# Shaping a helical minibinder against a bacterial phosphoesterase

The target is a phosphoesterase from a Tissierellia bacterium: MTRIFVFSDSHGQLDKLTELVPTLGADYLIHCGDFAHDLTGSNVYHVRGNCDPWSKAPSEILLTIENKKILIVHGHRQHVKSGLLSLAYYAKQKQVDVVLFGHTHKPVAVEDDDLLLLNPGSISLPPPSQPASYLELTIDGDQMDFQFHYLEESTHNPE

The starting binder has 86 residues: MEAMRIASRIGWEVLSKYLTYEQQHDLQGHAMRYAWEYLQVTGKESLSEADQQAIRELVEELAIAWLREGDEAALRRIFREWLARQ

Structure prediction before any mutation:
């Protein structure tokens, strides 16, 4: 079983990441862009976002973990602010099981046939009245599960 | 990298005074590109207090222009004029 933690849109605010990441016991960490280098380490995959003009991170990553194919993009080039149609089409052409994206700062889980589209939300700058969030993705052979984690309203038990 | 984290904080702080969250989201990417371009053109690796104040003023001018015109070409012109004054 592989445990993956997915973050996005940290925008240079390191406090929550610095506090949280050491506690996770993650096999891999993923950052979907916009200050992609706020996560570093040998087990980190990150992509460049629209707020990352200095970054040499790739614009997309294609991974295979156990029996699952994962596409990672920021989403701004797939126009995710205007809906998920273009992203879903792009991910289906890549023949992946899941696409991880960011940009909108909103947690999203959408299933489109055999494709799962997941956005962890922003760990730092959620929309008003929404908590900061991140995503846990678990892969065990052919099984894949996900869980959102919300920070703002869970100060006593932030899990 | 630290310089850009400071620029990001300035961007969100200033934009929140003038713009809705969605407008801030739209404009922040432009602000980060312009701040990075400033660092590249000047060769700076860090932001002095004077640099931070200058960037604050840039972001304020960008926010006002966005409210009045909503035009990316106007933002680019404002940046070039601001840069020339530095």
């Amino acid at each position: 079983m592989t445990r993956i933690f997915v973050f996005s849109d940290s925008h240079g605010q390191l406090d929550k990441l610095t506090e949280l990441v050491p506690t996770l016991g993650a096999d891999y960490l993923i950052h979907c862009g916009d200050f992609a280098h706020d996560l570093t380490g040998s087990n980190v995959y990150h992509v460049r976002g629209n707020c990352d003009p200095w970054s040499k991170a790739p614009s997309e990553i294609l991974l295979t973990i156990e029996n699952k194919k994962i596409l990672i993009v920021h989403g701004h080039r797939q126009h995710v602010k205007s809906g998920l149609l273009s992203l879903a089409y792009y991910a289906k052409q890549k023949q992946v099981d899941v696409v991880l994206f960011g940009h909108t700062h909103k947690p999203v889980a959408v299933e489109d046939d055999d494709l799962l589209l997941l956005n962890p939300g922003s760990i730092s700058l959620p929309p008003p009245s929404q908590p900061a969030s991140y995503l846990e993705l678990t892969i065990d052979g052919d099984q894949m599960d996900f869980q959102f984690h919300y920070l703002e309203e869970s100060t006593h038990n932030p899990e | 990298m630290e310089a850009m984290r400071i620029a990001s904080r300035i961007g969100w702080e200033v934009l929140s005074k003038y713009l809705t969250y969605e407008q801030q989201h739209d404009l922040q990417g432009h602000a980060m590109r312009y701040a990075w371009e400033y660092l590249q053109v000047t060769g700076k690796e860090s932001l002095s207090e004077a640099d931070q104040q200058a960037i604050r003023e840039l972001v304020e001018e960008l926010a006002i222009a966005w409210l009045r015109e909503g035009d990316e070409a106007a933002l680019r012109r404002i940046f070039r004029e601001w840069l020339a004054r530095q």

The site consists mostly of loops. Binder helix 1 meets target H11, F35 and D38, while helix 2 runs from target P126–P128, past H105 and K81, to C51, P53 and W54. All structures and outcomes here are computed predictions, not measurements.

Each mutant is made from, and compared with, the baseline, meaning the best design so far. Residues belong to the binder unless marked as the target's.

## Around target C51, F35 and D38

The first substitution, G29P, increases predicted affinity. Glycine only grazes target N50 and C51, whereas the proline ring rests against both. Proline usually strains a helix, but here the added contact may outweigh that cost. This mutant becomes the baseline.

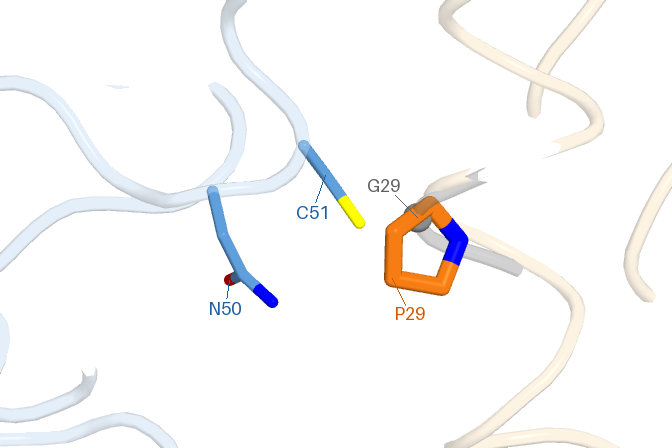
G29P beside target N50 and C51, with the old side chain gray, the new one orange and target residues blue. Throughout, dashed lines are the polar contacts of just the one model drawn; some don't hold up in repeat predictions, and the text doesn't count them.

With R5I and W36F together, predicted affinity decreases sharply. In the baseline, R5 lies along target G12, L14 and F35 and forms a salt bridge with target D38, while W36 covers target P53 and W54. The mutant cannot be placed reliably. Isoleucine lacks the charge and phenylalanine offers a smaller ring, so either could contribute.

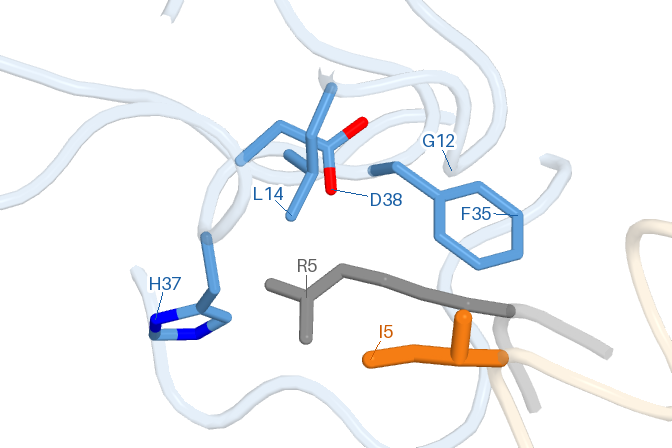
R5I laid onto the earlier pose, near target L14, F35 and D38.

Combining M1S, S8D and P29G also brings a large decrease in predicted affinity. Beforehand, M1 touches target W54, S8 hydrogen-bonds to the backbone of target H11, and P29 meets target N50 and C51. No dependable complex emerges to show which change matters most.

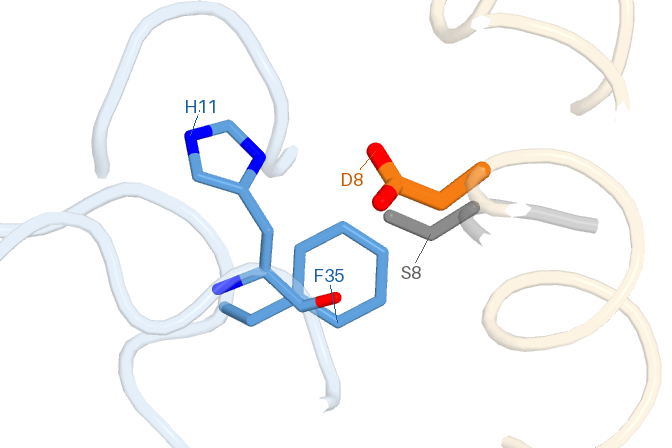
S8D beside target H11 and F35.

R5Y alone decreases predicted affinity. Tyrosine still reaches target G12 and F35, but a hydrogen bond replaces the salt bridge to target D38, and contact with target L14 disappears. W12 also loses target H105. The acidic partner probably favors a long, positive side chain over a neutral ring.

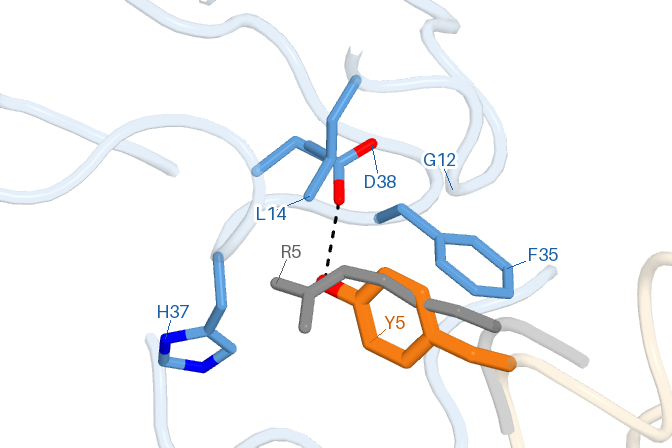
R5Y among target G12, L14, F35 and D38.

When S8D is made by itself, predicted affinity decreases steeply. Aspartate stays against target F35 and hydrogen-bonds to target H11, but serine's bond to that residue's backbone is gone, and M32 loses target F35. A small, neutral hydroxyl seems to suit this spot better than a charge. This substitution could be enough to explain the earlier triple mutant.

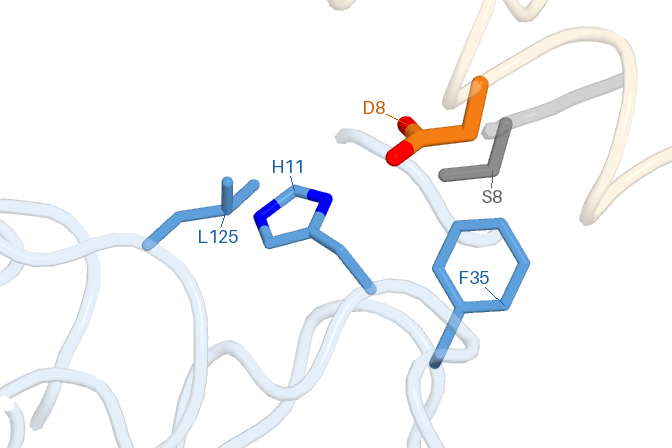
S8D with target H11, F35 and L125.

## The aromatic surface at target W54 and F35

The pair M4L and E22Q decreases predicted affinity. Leucine contacts target W54 as methionine does, and residue 22 only brushes target K81 in either form. Elsewhere, M1 gains target F35, M32 gains target W54, and W12 loses target H11. These mixed shifts offer no clear explanation.

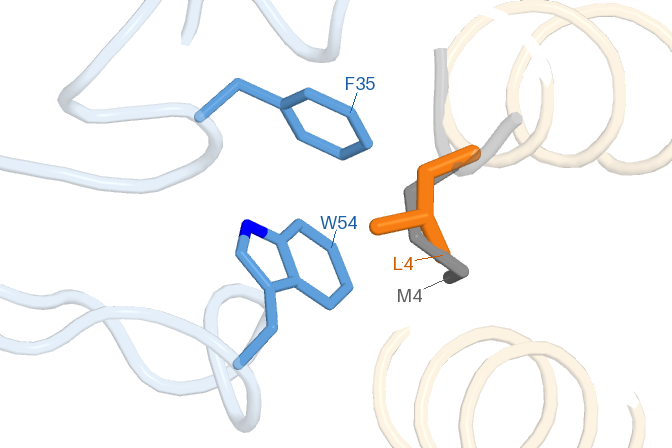
M4L beside target F35 and W54.

Predicted affinity increases with M32Y, E61Q and L67A, and all three enter the baseline. M32 touches target F35 and C51; tyrosine keeps both, extends to target W54 and hydrogen-bonds to target H11. M1 gains target F35, although W12 loses target H11 and H105. The broader reach of tyrosine is a plausible cause. Positions 61 and 67, in helix 3, make no lasting target contact, but an effect through the fold cannot be excluded.

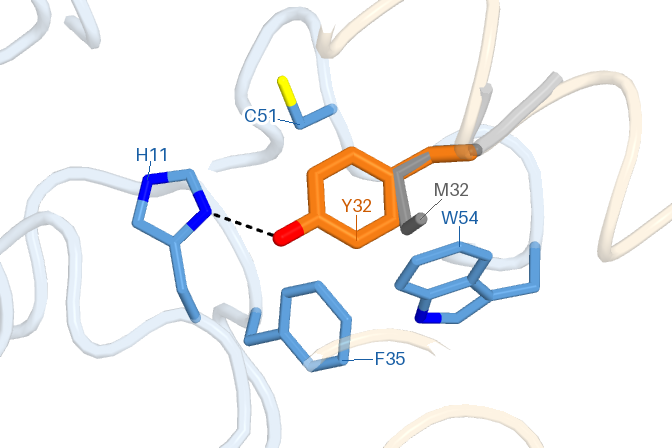
M32Y among target H11, F35, C51 and W54.

M1L with Y32M decreases predicted affinity. Leucine keeps target W54 but loses target F35, and methionine at 32 gives up target H11 and W54. In exchange, W12 regains target H11 and H105, and P29 regains target N50. The cost cannot be assigned to either substitution alone.

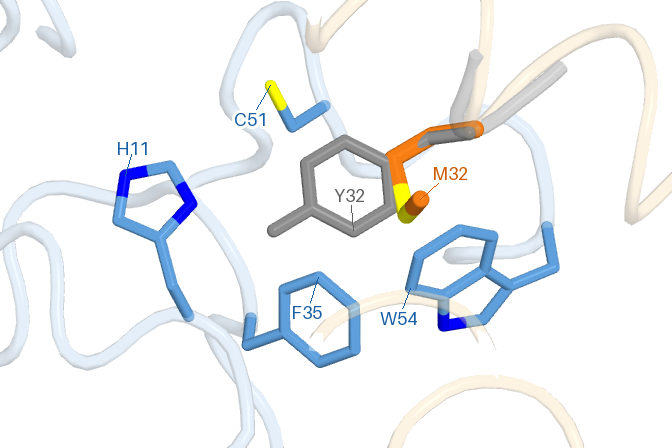
Y32M among target H11, F35, C51 and W54.

## Target H11 and the neighboring loops

For R5N plus S8N, predicted affinity decreases greatly. In the baseline, R5 pairs with target D38 and bonds to the backbone of target H37, while S8 bonds to that of target H11. The mutant has no trustworthy placement. Asparagine may be too short and neutral to replace arginine, and too bulky to replace serine.

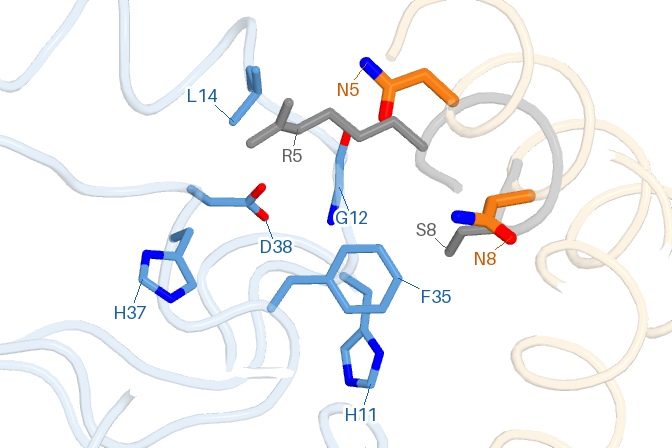
R5N and S8N near target H11, F35, H37 and D38.

The reversion P29G causes a large decrease in predicted affinity. It removes the ring that sits against target C51, and the binding geometry becomes uncertain. Glycine may leave a gap or make helix 2 too flexible. Proline is thus preferred to glycine in two different backgrounds.

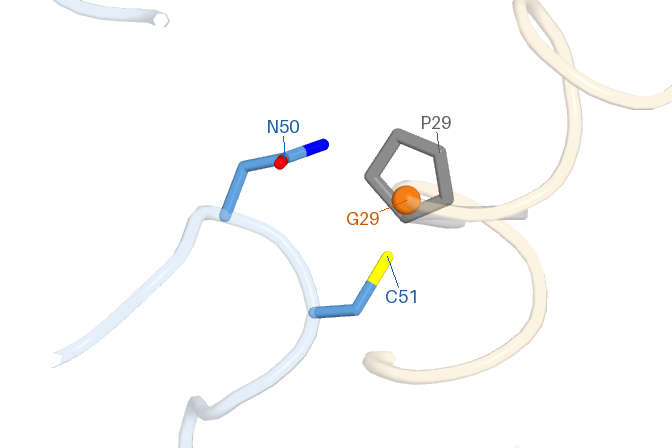
P29G beside target N50 and C51.

Together, Y21W, E22F and Q28M decrease predicted affinity severely. Baseline Y21 lies against target P126–P128 and hydrogen-bonds to target H105 and the backbone of target L125. E22 here forms a salt bridge with target K81, and Q28 skims target C51. The mutant's contacts cannot be read reliably, but losing the tyrosine hydroxyl or the glutamate charge could be costly.

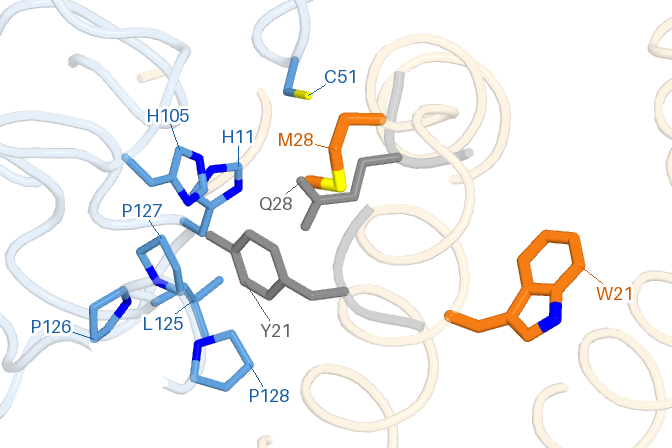
Y21W and Q28M laid onto the earlier pose, near target C51, H105 and L125–P128.

Predicted affinity decreases when H25D accompanies Y32M. H25 nestles among target K81, H103 and H105, hydrogen-bonding to the lysine and the H103 backbone. Aspartate makes only a salt bridge to target K81. Residue 32 keeps just target F35, which M1 loses. A new charge pair apparently does not repay the combined loss of packing.

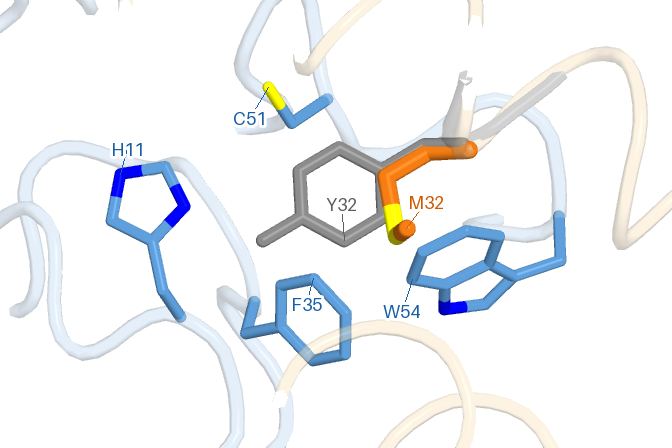
Y32M with target H11, F35, C51 and W54.

The mutant carrying R5H and R33I shows a steep decrease in predicted affinity. Its position on the target is unresolved. R33 has only a glancing contact with target P53 to lose, so suspicion falls on the shorter, mostly neutral histidine at 5, although the two effects are not separated.

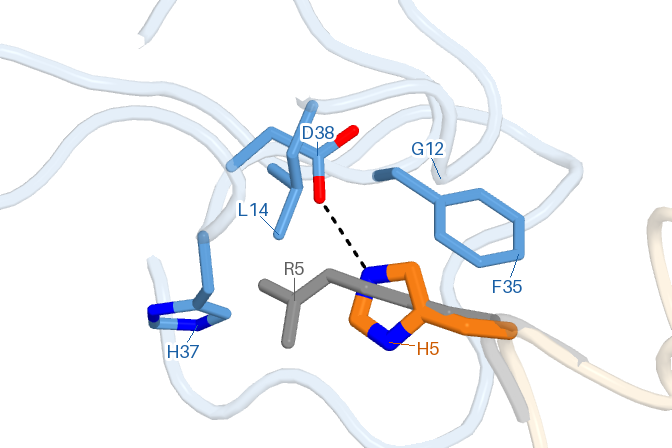
R5H near target L14, F35, H37 and D38.

Q28M with Y32M increases predicted affinity, and both are carried forward. Residue 28 remains at the fringe of target C51. Residue 32 again gives up target H11 and W54, and M1 loses target F35, but W12 recovers target H11 and H105 and R33 settles against target P53. Because Y32M also occurs in two mutants with lower predicted affinity, M28 may make the difference, though its own contacts do not show how.

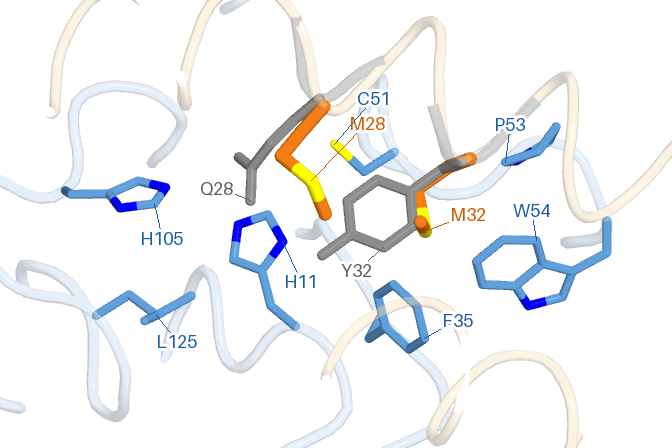
Y32M and Q28M near target H11, F35, C51, P53 and W54.

## The edges at target L125–P128 and P53–W54

Y21I and R33Y jointly decrease predicted affinity. Isoleucine retains only target P128 and cannot make the hydrogen bonds of Y21, while residue 33 touches target P53 as before. H25 also loses target H103, and D26 loses its salt bridge to target K81. The losses cluster near position 21, suggesting that its tyrosine helps seat this end of helix 2.

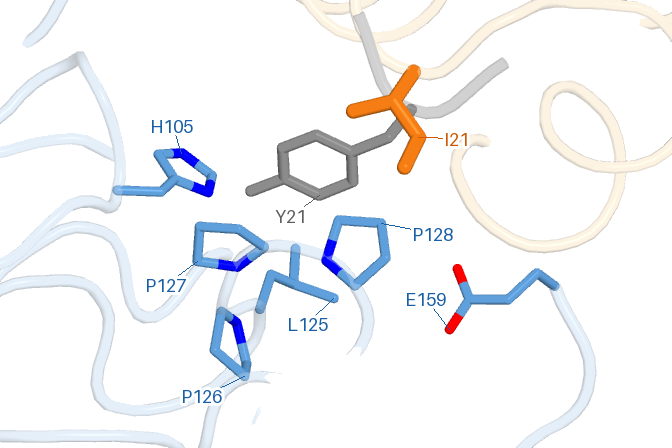
Y21I beside target H105 and L125–P128.

With W36R alone, predicted affinity decreases. Tryptophan spans target P53 and W54, whereas arginine reaches only the latter. A broad aromatic face probably matches these two rings better than a flexible, charged chain does.

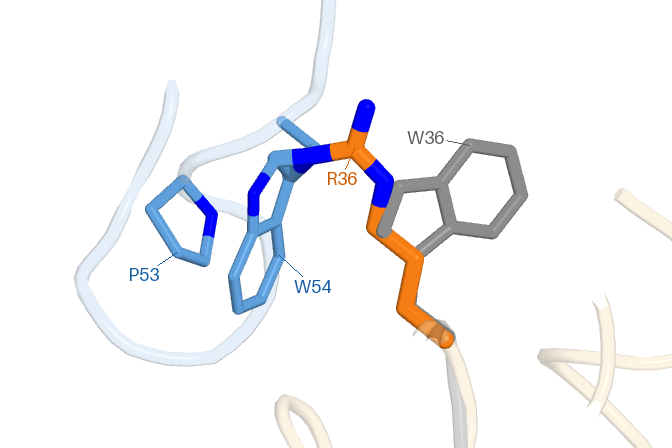
W36R beside target P53 and W54.

Y21Q combined with W36Q decreases predicted affinity sharply. Q21 keeps only target P127, and Q36 only target W54. H25 loses its hydrogen bond to target K81 and its packing against target H103. W12 gains a bond to target H11, and M32 reaches target P53 and W54, but these seem unable to replace aromatic packing at both ends of the helix 2 interface.

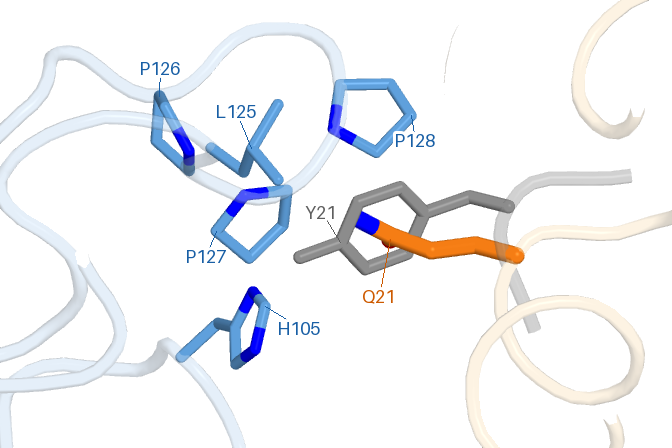
Y21Q beside target H105 and L125–P128.

W12R with E22D leaves predicted affinity essentially unchanged, so the baseline stays. W12 contacts target H11, H105 and L125; arginine instead bonds to the backbone of target H11 and lies against target Q13 and L125. Residue 22 has no persistent contact in either form. M28 picks up target C51 as M32 loses it, and R33 leaves target P53. Gains and losses appear to balance.

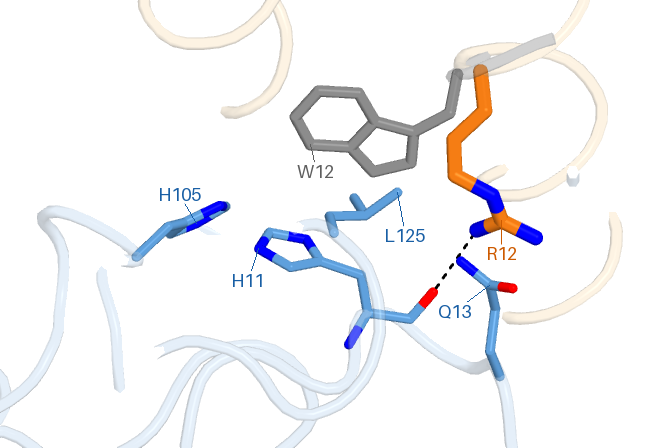
W12R among target H11, Q13, H105 and L125.

## The whole interface

The best design carries Q28M, G29P, E61Q and L67A, with position 32 back at methionine. Its interface is modelled with confidence, and its predicted affinity is far above that of the start.

Its sequence is: MEAMRIASRIGWEVLSKYLTYEQQHDLMPHAMRYAWEYLQVTGKESLSEADQQAIRELVEQLAIAWAREGDEAALRRIFREWLARQ

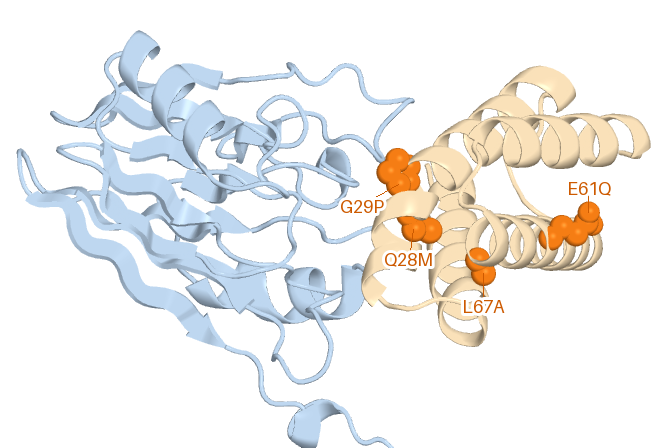
The final complex, with the target pale blue, the binder pale orange and side chains that differ from the start as orange spheres.

On helix 1, the predictions favor arginine at 5, to cross target F35 and pair with target D38, and a small, neutral serine at 8, to bond to the backbone of target H11. On helix 2, they favor tyrosine at 21 against the target's proline-rich loop, H25 and D26 beside target K81, proline at 29 against target N50 and C51, and tryptophan at 36 over target P53 and W54. Methionines at 28 and 32 do well together. Support for positions 21, 25, 28 and 32 comes from combined substitutions, and for 26 from contacts alone.

Positions 12 and 22 appear more tolerant, accepting arginine and aspartate as a pair. The predictions argue against removing the positive charge at 5, placing aspartate at 8, returning to glycine at 29, or trading the aromatic rings at 21 and 36 for side chains that cover less of the target's prolines.